Designing a minibinder against a bacterial DUF5683 domain-containing protein

The starting design is an 83-residue minibinder that lays its second and third helices across a largely helical, hydrophobic surface of a bacterial DUF5683 domain-containing protein.

Target sequence: MKNPGTAAVLSFLIPGLGQIYNGKFLRGLFWLIVTPGFWVGTGGLLGWVCHIVSAYTAHRWASENRS

Starting design: SPAEHAAELRKEIEAAAASKPPEIREEADETIEDLLLPAAVSEEIIEEIAKINPNESFISSLRNNVEYHLAYAAGGVIHAIQN

Predicted starting complex, target first:
């Protein structure tokens, strides 16, 4: 049983952690690699995109896959 | 553009996952959705920034960096799928 709120908080703090919490390791790996790149590559302008989107997608998956 | 580049990366991830068990293919498809969304959001944000600051060198740099790092992360995922 996955808590969507927990998944969202984890991915907001460190993008990818919510996906790992949901049992989705490839998804988590993607976010762990791309997020530092967005921060460094865009001078911080787009870094927060990764935090918000990762939290949203982790929350959505956990919500859709509750039993 | 980031969104067009993401579509190319989608094809690469799909190809890497094609010979894998259903669980891996499903997660690869989910990872593709995770890839496409920040590409689209970033493209929209960059377009809004371009309206404020139309410096082509700066805007191209933002697009190129988004594309590069999306490709880099996709490569890491492909490597994990294959190994």
């Amino acid at each position: 049983m996955k808590n969507p709120g927990t998944a969202a908080v984890l991915s907001f703090l460190i993008p990818g952690l919510g996906q790992i919490y949901n049992g989705k390791f490839l998804r988590g790996l993607f976010w762990l690699i791309v997020t530092p790149g967005f921060w460094v590559g865009t001078g911080g302008l787009l870094g927060w995109v990764c935090h918000i989107v990762s939290a949203y997608t982790a929350h959505r998956w956990a919500s859709e896959n509750r039993s | 553009s980031p969104a067009e580049h993401a579509a190319e990366l989608r094809k690469e991830i799909e190809a890497a996952a094609a010979s894998k068990p259903p669980e891996i293919r499903e997660e690869a498809d989910e990872t593709i959705e995770d890839l496409l969304l920040p590409a689209a959001v970033s493209e929209e944000i960059i377009e809004e920034i371009a309206k404020i600051n139309p410096n082509e060198s700066f805007i191209s740099s933002l697009r190129n960096n988004v594309e590069y790092h999306l490709a880099y992360a996709a490569g890491g995922v492909i490597h994990a799928i294959q190994n």

On binder helix 2, the acidic E27, E30 and D34 gather around the target's basic K24 and R27, while L37, V41, I45 and I46 follow a nonpolar strip from target Y56 to L46. Helix 3 covers the target from L45 back to L26, including the rings of F38 and F30. Structures and outcomes alike are computed rather than measured, with each effect drawn from a comparison of modelled interfaces. Each variant is judged against the parent sequence, meaning the best design up to that point.

1. Q: What does L37A/L62F/A80G do to the starting design? A: It is predicted to diminish binding and is not kept. Binder L37 rests against target V53 and Y56, whereas alanine only grazes V53. The new F62 adds target L46 to its neighbours T42 and L45, but binder I46 loses that same leucine. Position 80 has little contact either way. Lost packing at 37 or crowding at 62 could be responsible, though the variant does not separate them.

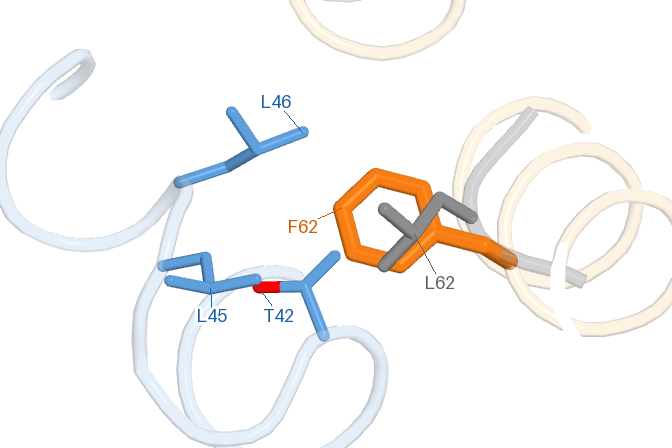
Binder L62F beside target T42, L45 and L46, with the old side chain in gray, the new one in orange and target residues in blue. In every panel, a dashed line is a polar contact in that particular model; only those that persist from model to model count as bonds in the text.

2. Q: How does T31I/L35I, on helix 2, compare with the parent sequence? A: It comes out ahead in the prediction, and both substitutions are carried forward. Binder T31 touches target R27 and F30, while I31 touches L26 and R27. Position 35 stays on target F30, and binder I24 now reaches target L26. A nonpolar side chain at 31 plausibly suits these greasy surroundings better than a hydroxyl, but the credit belongs to the pair.

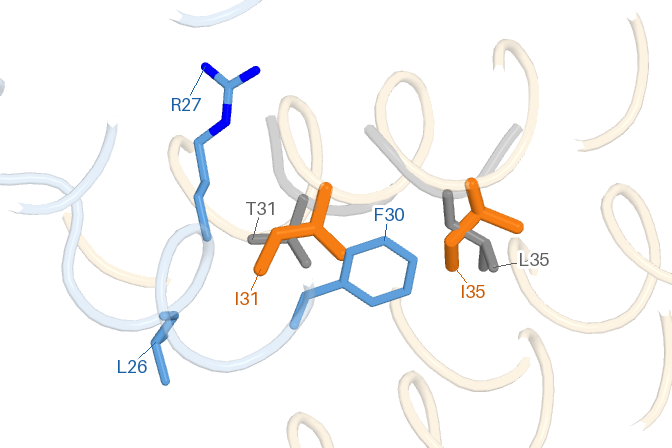
Binder T31I and L35I with target L26, R27 and F30.

3. Q: What follows from E27D, which shortens an acidic side chain by one carbon? A: The substitution is predicted to be deleterious, so E27 stays. The glutamate lies against target K24, L26 and R27 and hydrogen bonds to the backbone of F25, L26 and R27. Aspartate forms a salt bridge with K24, but loses those hydrogen bonds and packs only against L26. Keeping the charge apparently does not compensate for the looser fit.

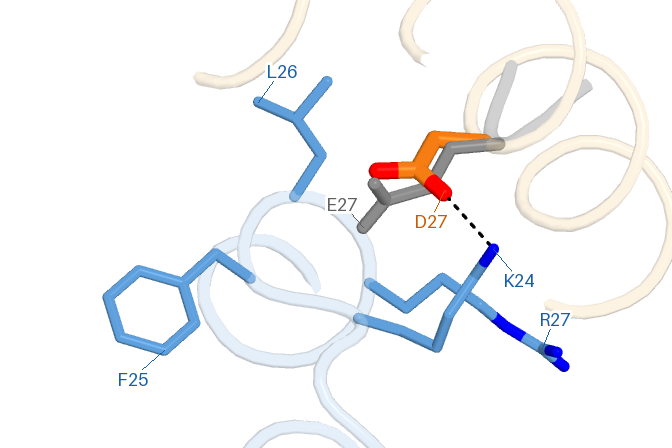
Binder E27D next to target K24, F25, L26 and R27.

4. Q: How does I35M/I81Q fare? A: This variant comes out behind in the prediction and is set aside. Binder M35 still meets target F30, Q81 still meets target L26, and binder I31 and V77 even gain contacts, so the contacts do not explain the result. Methionine's flexibility or a polar amide beside a leucine might carry a cost.

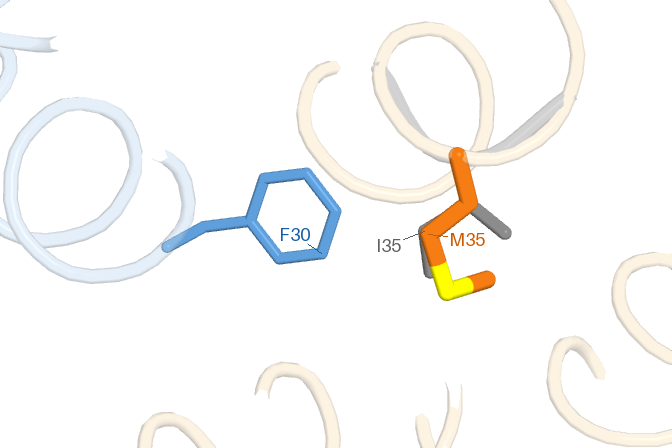
Binder I35M beside target F30.

5. Q: What is the effect of P38E, within helix 2? A: It is predicted to boost binding and joins the parent sequence. Proline touches only target W31, whereas glutamate extends to W31, F38, V49 and C50. Nearby, binder V41 gains target V53, and binder D34 exchanges target F30 for T57. The glutamate makes no salt bridge, so the benefit probably comes from a longer side chain filling space, and perhaps from relieving the helix of a proline.

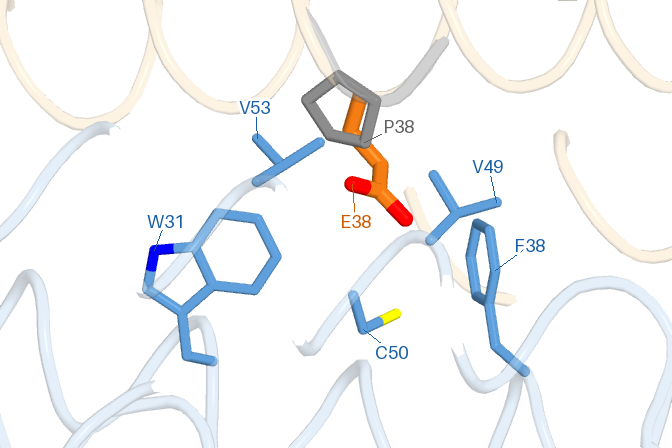
Binder P38E among target W31, F38, V49, C50 and V53.

6. Q: What comes of V77I, on helix 3? A: The change is predicted to be neutral, and the parent sequence keeps valine. Isoleucine retains the contact with target F30 and adds L29, while binder I81 loses its hold on target L26. The gain and the loss may simply cancel.

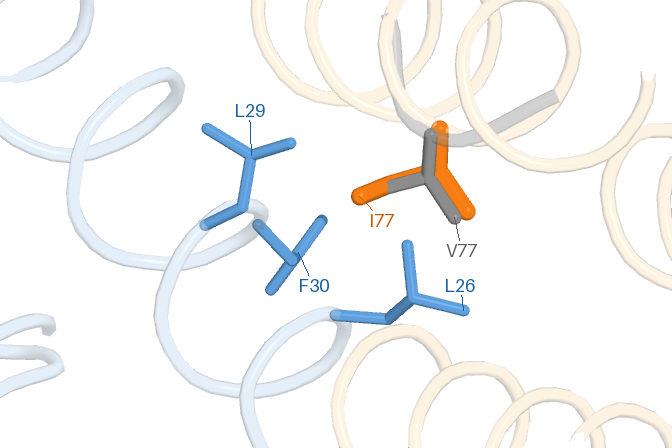
Binder V77I with target L26, L29 and F30.

7. Q: How does the design respond to E27G/D34W/S42L? A: The combination is predicted to be severely damaging and is discarded. The variant cannot be placed reliably on the target, so its contacts are unknown. In the parent sequence, binder E27 bonds to the target backbone, D34 forms a salt bridge with target R27 and a hydrogen bond with W31, and binder S42 only skims the surface. Removing two polar anchors while adding bulk is a likely cause, but no single substitution can be blamed.

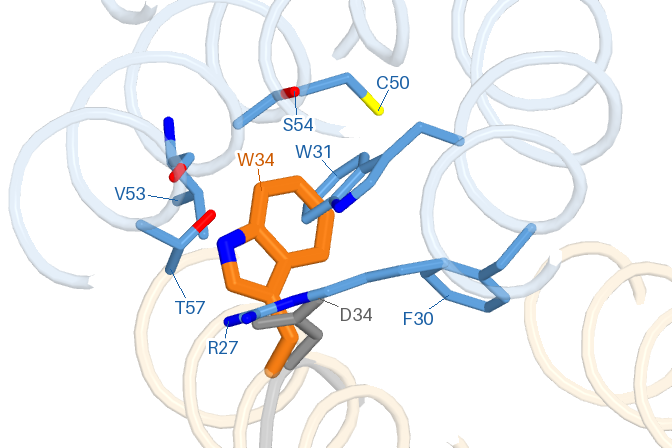
Binder D34W, laid onto the parent sequence's pose, with target R27, F30, W31, C50, V53, S54 and T57.

8. Q: What happens with H5P/Y72F/A74V? A: Together they are predicted to be advantageous, and all three enter the parent sequence. Position 5, on helix 1, has no lasting target contact before or after. Binder F72 leans on target I33 as the tyrosine does, and V74 gives up alanine's faint touch on target F30. Binder L70 now packs against F30, which may reflect a small adjustment of helix 3, but the contacts at the substituted positions offer no clear explanation.

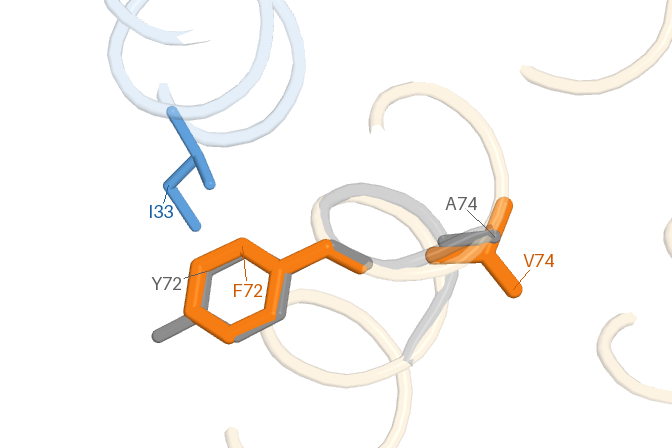
Binder Y72F and A74V, shown with target I33.

9. Q: Where does I35L/V41M/F72Y stand? A: It comes out level in the prediction and is not adopted. Binder L35 only brushes target F30, and binder L70 loses that ring. M41 keeps target V53 but not V49, while Y72 stays on target I33. Two of these substitutions restore starting residues, suggesting that neither isoleucine at 35 nor phenylalanine at 72 is essential.

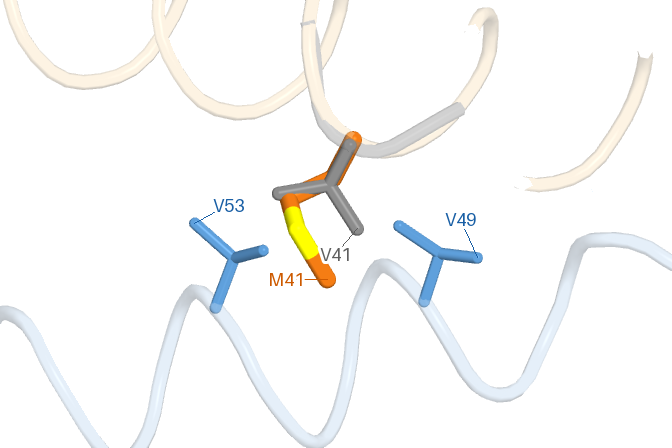
Binder V41M near target V49 and V53.

10. Q: What does I31L/V41S do? A: The pair is predicted to be tolerated, leaving the parent sequence unchanged. Binder L31 holds target R27 and F30 but lets go of L26, which binder V77 picks up along with L29. Serine at 41 scarcely reaches target V49 and V53, both of which valine covers. Position 41 seems permissive, although compensation between the two changes is possible.

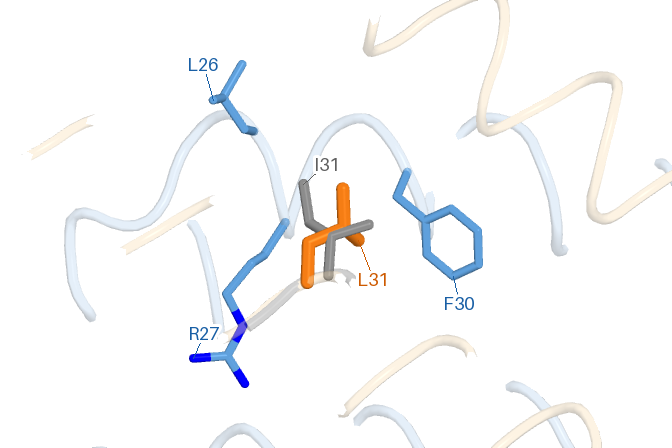
Binder I31L with target L26, R27 and F30.

11. Q: What results from adding a methyl group through S42T? A: Predicted binding is essentially unchanged, and serine stays. Threonine turns glancing contacts with target F38 and V49 into closer packing. Binder I45 also gains target V49, but binder E38 loses it, so the packing appears to be redistributed with little net benefit.

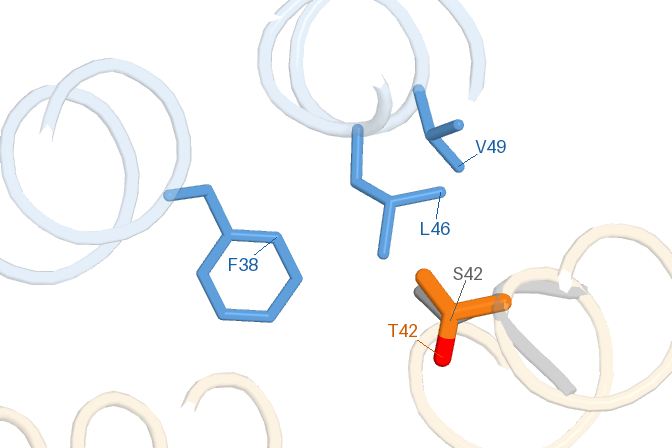
Binder S42T near target F38, L46 and V49.

12. Q: How does V66F, on helix 3, affect the design? A: It is predicted to diminish binding, so valine is retained. Both side chains touch target F38, and phenylalanine also reaches target L46, as does binder S42 in this variant. However, binder L70 loses target F38. The large ring may disturb a spot that valine already fills adequately.

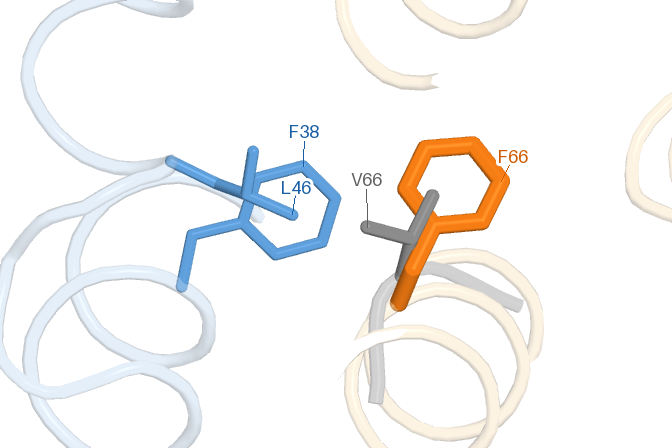
Binder V66F beside target F38 and L46.

13. Q: What is the outcome of I35L/E38L? A: The variant is predicted to be neutral and is not carried forward. Leucine at 38 keeps target W31, F38 and C50, loses V49, and adds F30 and V34. Meanwhile, binder L35 and L70 ease away from target F30. That leucine can stand in for glutamate here supports the idea that filling this space matters more than charge.

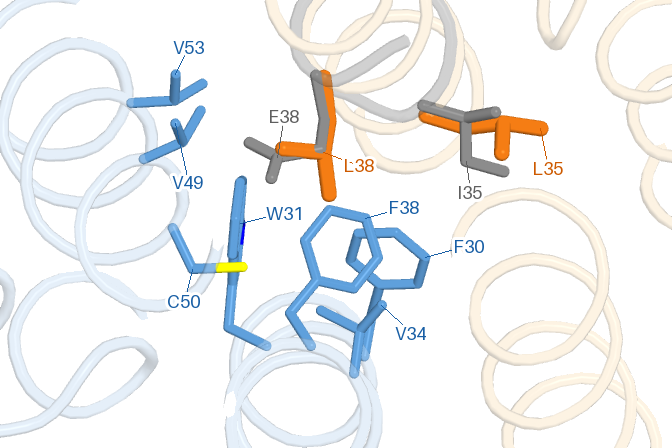
Binder E38L and I35L among target F30, W31, V34, F38, V49, C50 and V53.

14. Q: How does E27T/N65H compare? A: It finishes even with the parent sequence in the prediction, and neither substitution is kept. Binder T27 loses glutamate's hydrogen bonds to the target backbone, but bonds to target K24 and still packs against K24, L26 and R27. Binder H65 stays on target G41 without asparagine's backbone hydrogen bond. These backbone bonds therefore look dispensable, and the packing that threonine preserves may be what sets it apart from aspartate.

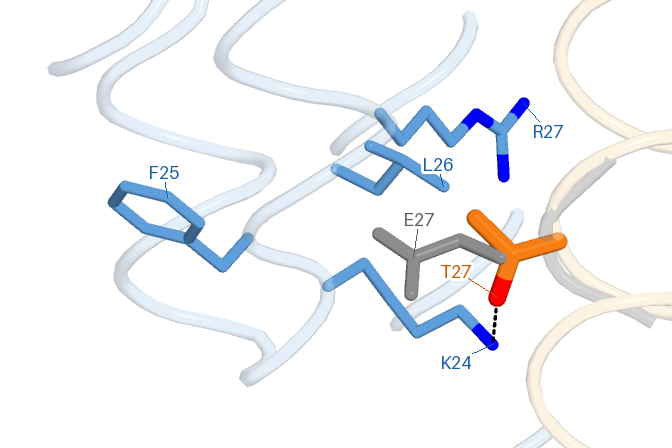
Binder E27T next to target K24, F25, L26 and R27.

15. Q: What follows from P5F/E30D/S42T? A: The variant comes out far behind in the prediction and is dropped. Binder E30 forms salt bridges with target K24 and R27 and a hydrogen bond with W61, whereas the shorter D30 holds only R27. Binder E27 also loses its packing against target R27, and binder V41 loses target V53. Position 5 remains off the interface, and T42, here touching target V49, is neutral when tried alone. E30D is thus the likeliest cause, though an indirect effect of P5F cannot be excluded.

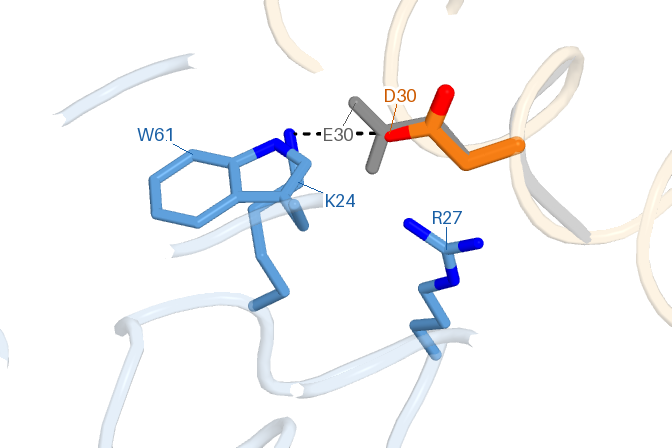
Binder E30D with target K24, R27 and W61.

16. Q: What does H69S, on helix 3, change? A: It is predicted to be tolerated, with no gain, so histidine remains. Serine makes the same hydrogen bond to the backbone of target G37 and still lies against G37 and F38, while binder L70 gains target V34. The histidine ring appears unnecessary for this role.

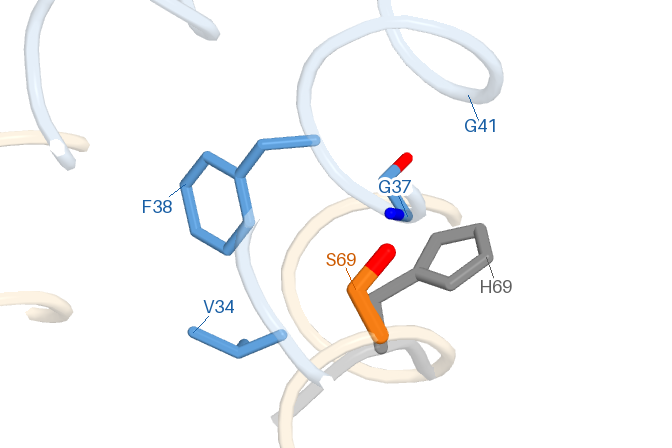
Binder H69S near target V34, G37, F38 and G41.

The best design overall is variant 8, which carries H5P/T31I/L35I/P38E/Y72F/A74V relative to the start. It comes out far ahead of the starting design in the prediction, and its interface is modelled with confidence.

Final design: SPAEPAAELRKEIEAAAASKPPEIREEADEIIEDILLEAAVSEEIIEEIAKINPNESFISSLRNNVEYHLAFAVGGVIHAIQN

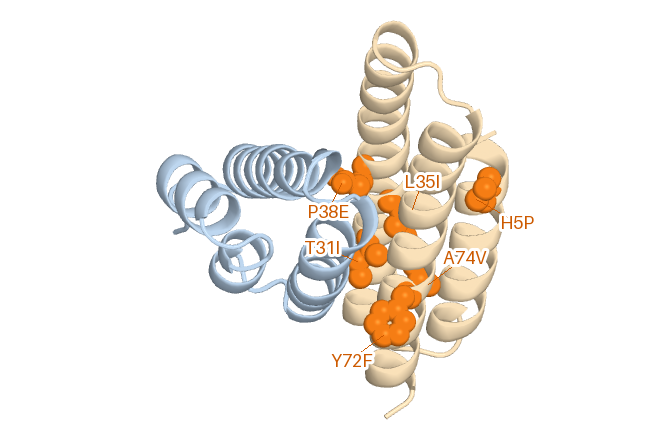
The whole final complex, with the target in pale blue, the binder in pale orange and the side chains that differ from the start as orange spheres.

Against this target, the predictions favor an acidic cluster beside a broad nonpolar face. Binder E30 and D34 pair with the target's basic patch at K24 and R27 and hydrogen bond to W61 and W31, respectively. Binder position 27 appears to need a side chain that packs closely against target K24, L26 and R27, as glutamate and threonine do.

On the nonpolar face, the predictions favor isoleucine or leucine at binder positions 31 and 35, near target F30. At binder position 38 they favor a side chain long enough to reach target W31, F38 and C50, and glutamate there is the only gain traced to a single substitution. Binder L37, L62, V66, L70, A73, V77 and I81, with an aromatic ring at 72, extend the hydrophobic cover, while positions 41, 42, 65, 69 and 77 accept some variation.

The predictions disfavor aspartate at binder position 27, proline at 38 and phenylalanine at 66. Less directly, the combined variants argue against shortening binder E30, replacing E27 and D34 with glycine and tryptophan, trimming L37 while enlarging L62, and pairing methionine at 35 with glutamine at 81. Both of the largest predicted losses involve changes to the acidic cluster, making it the first feature to preserve.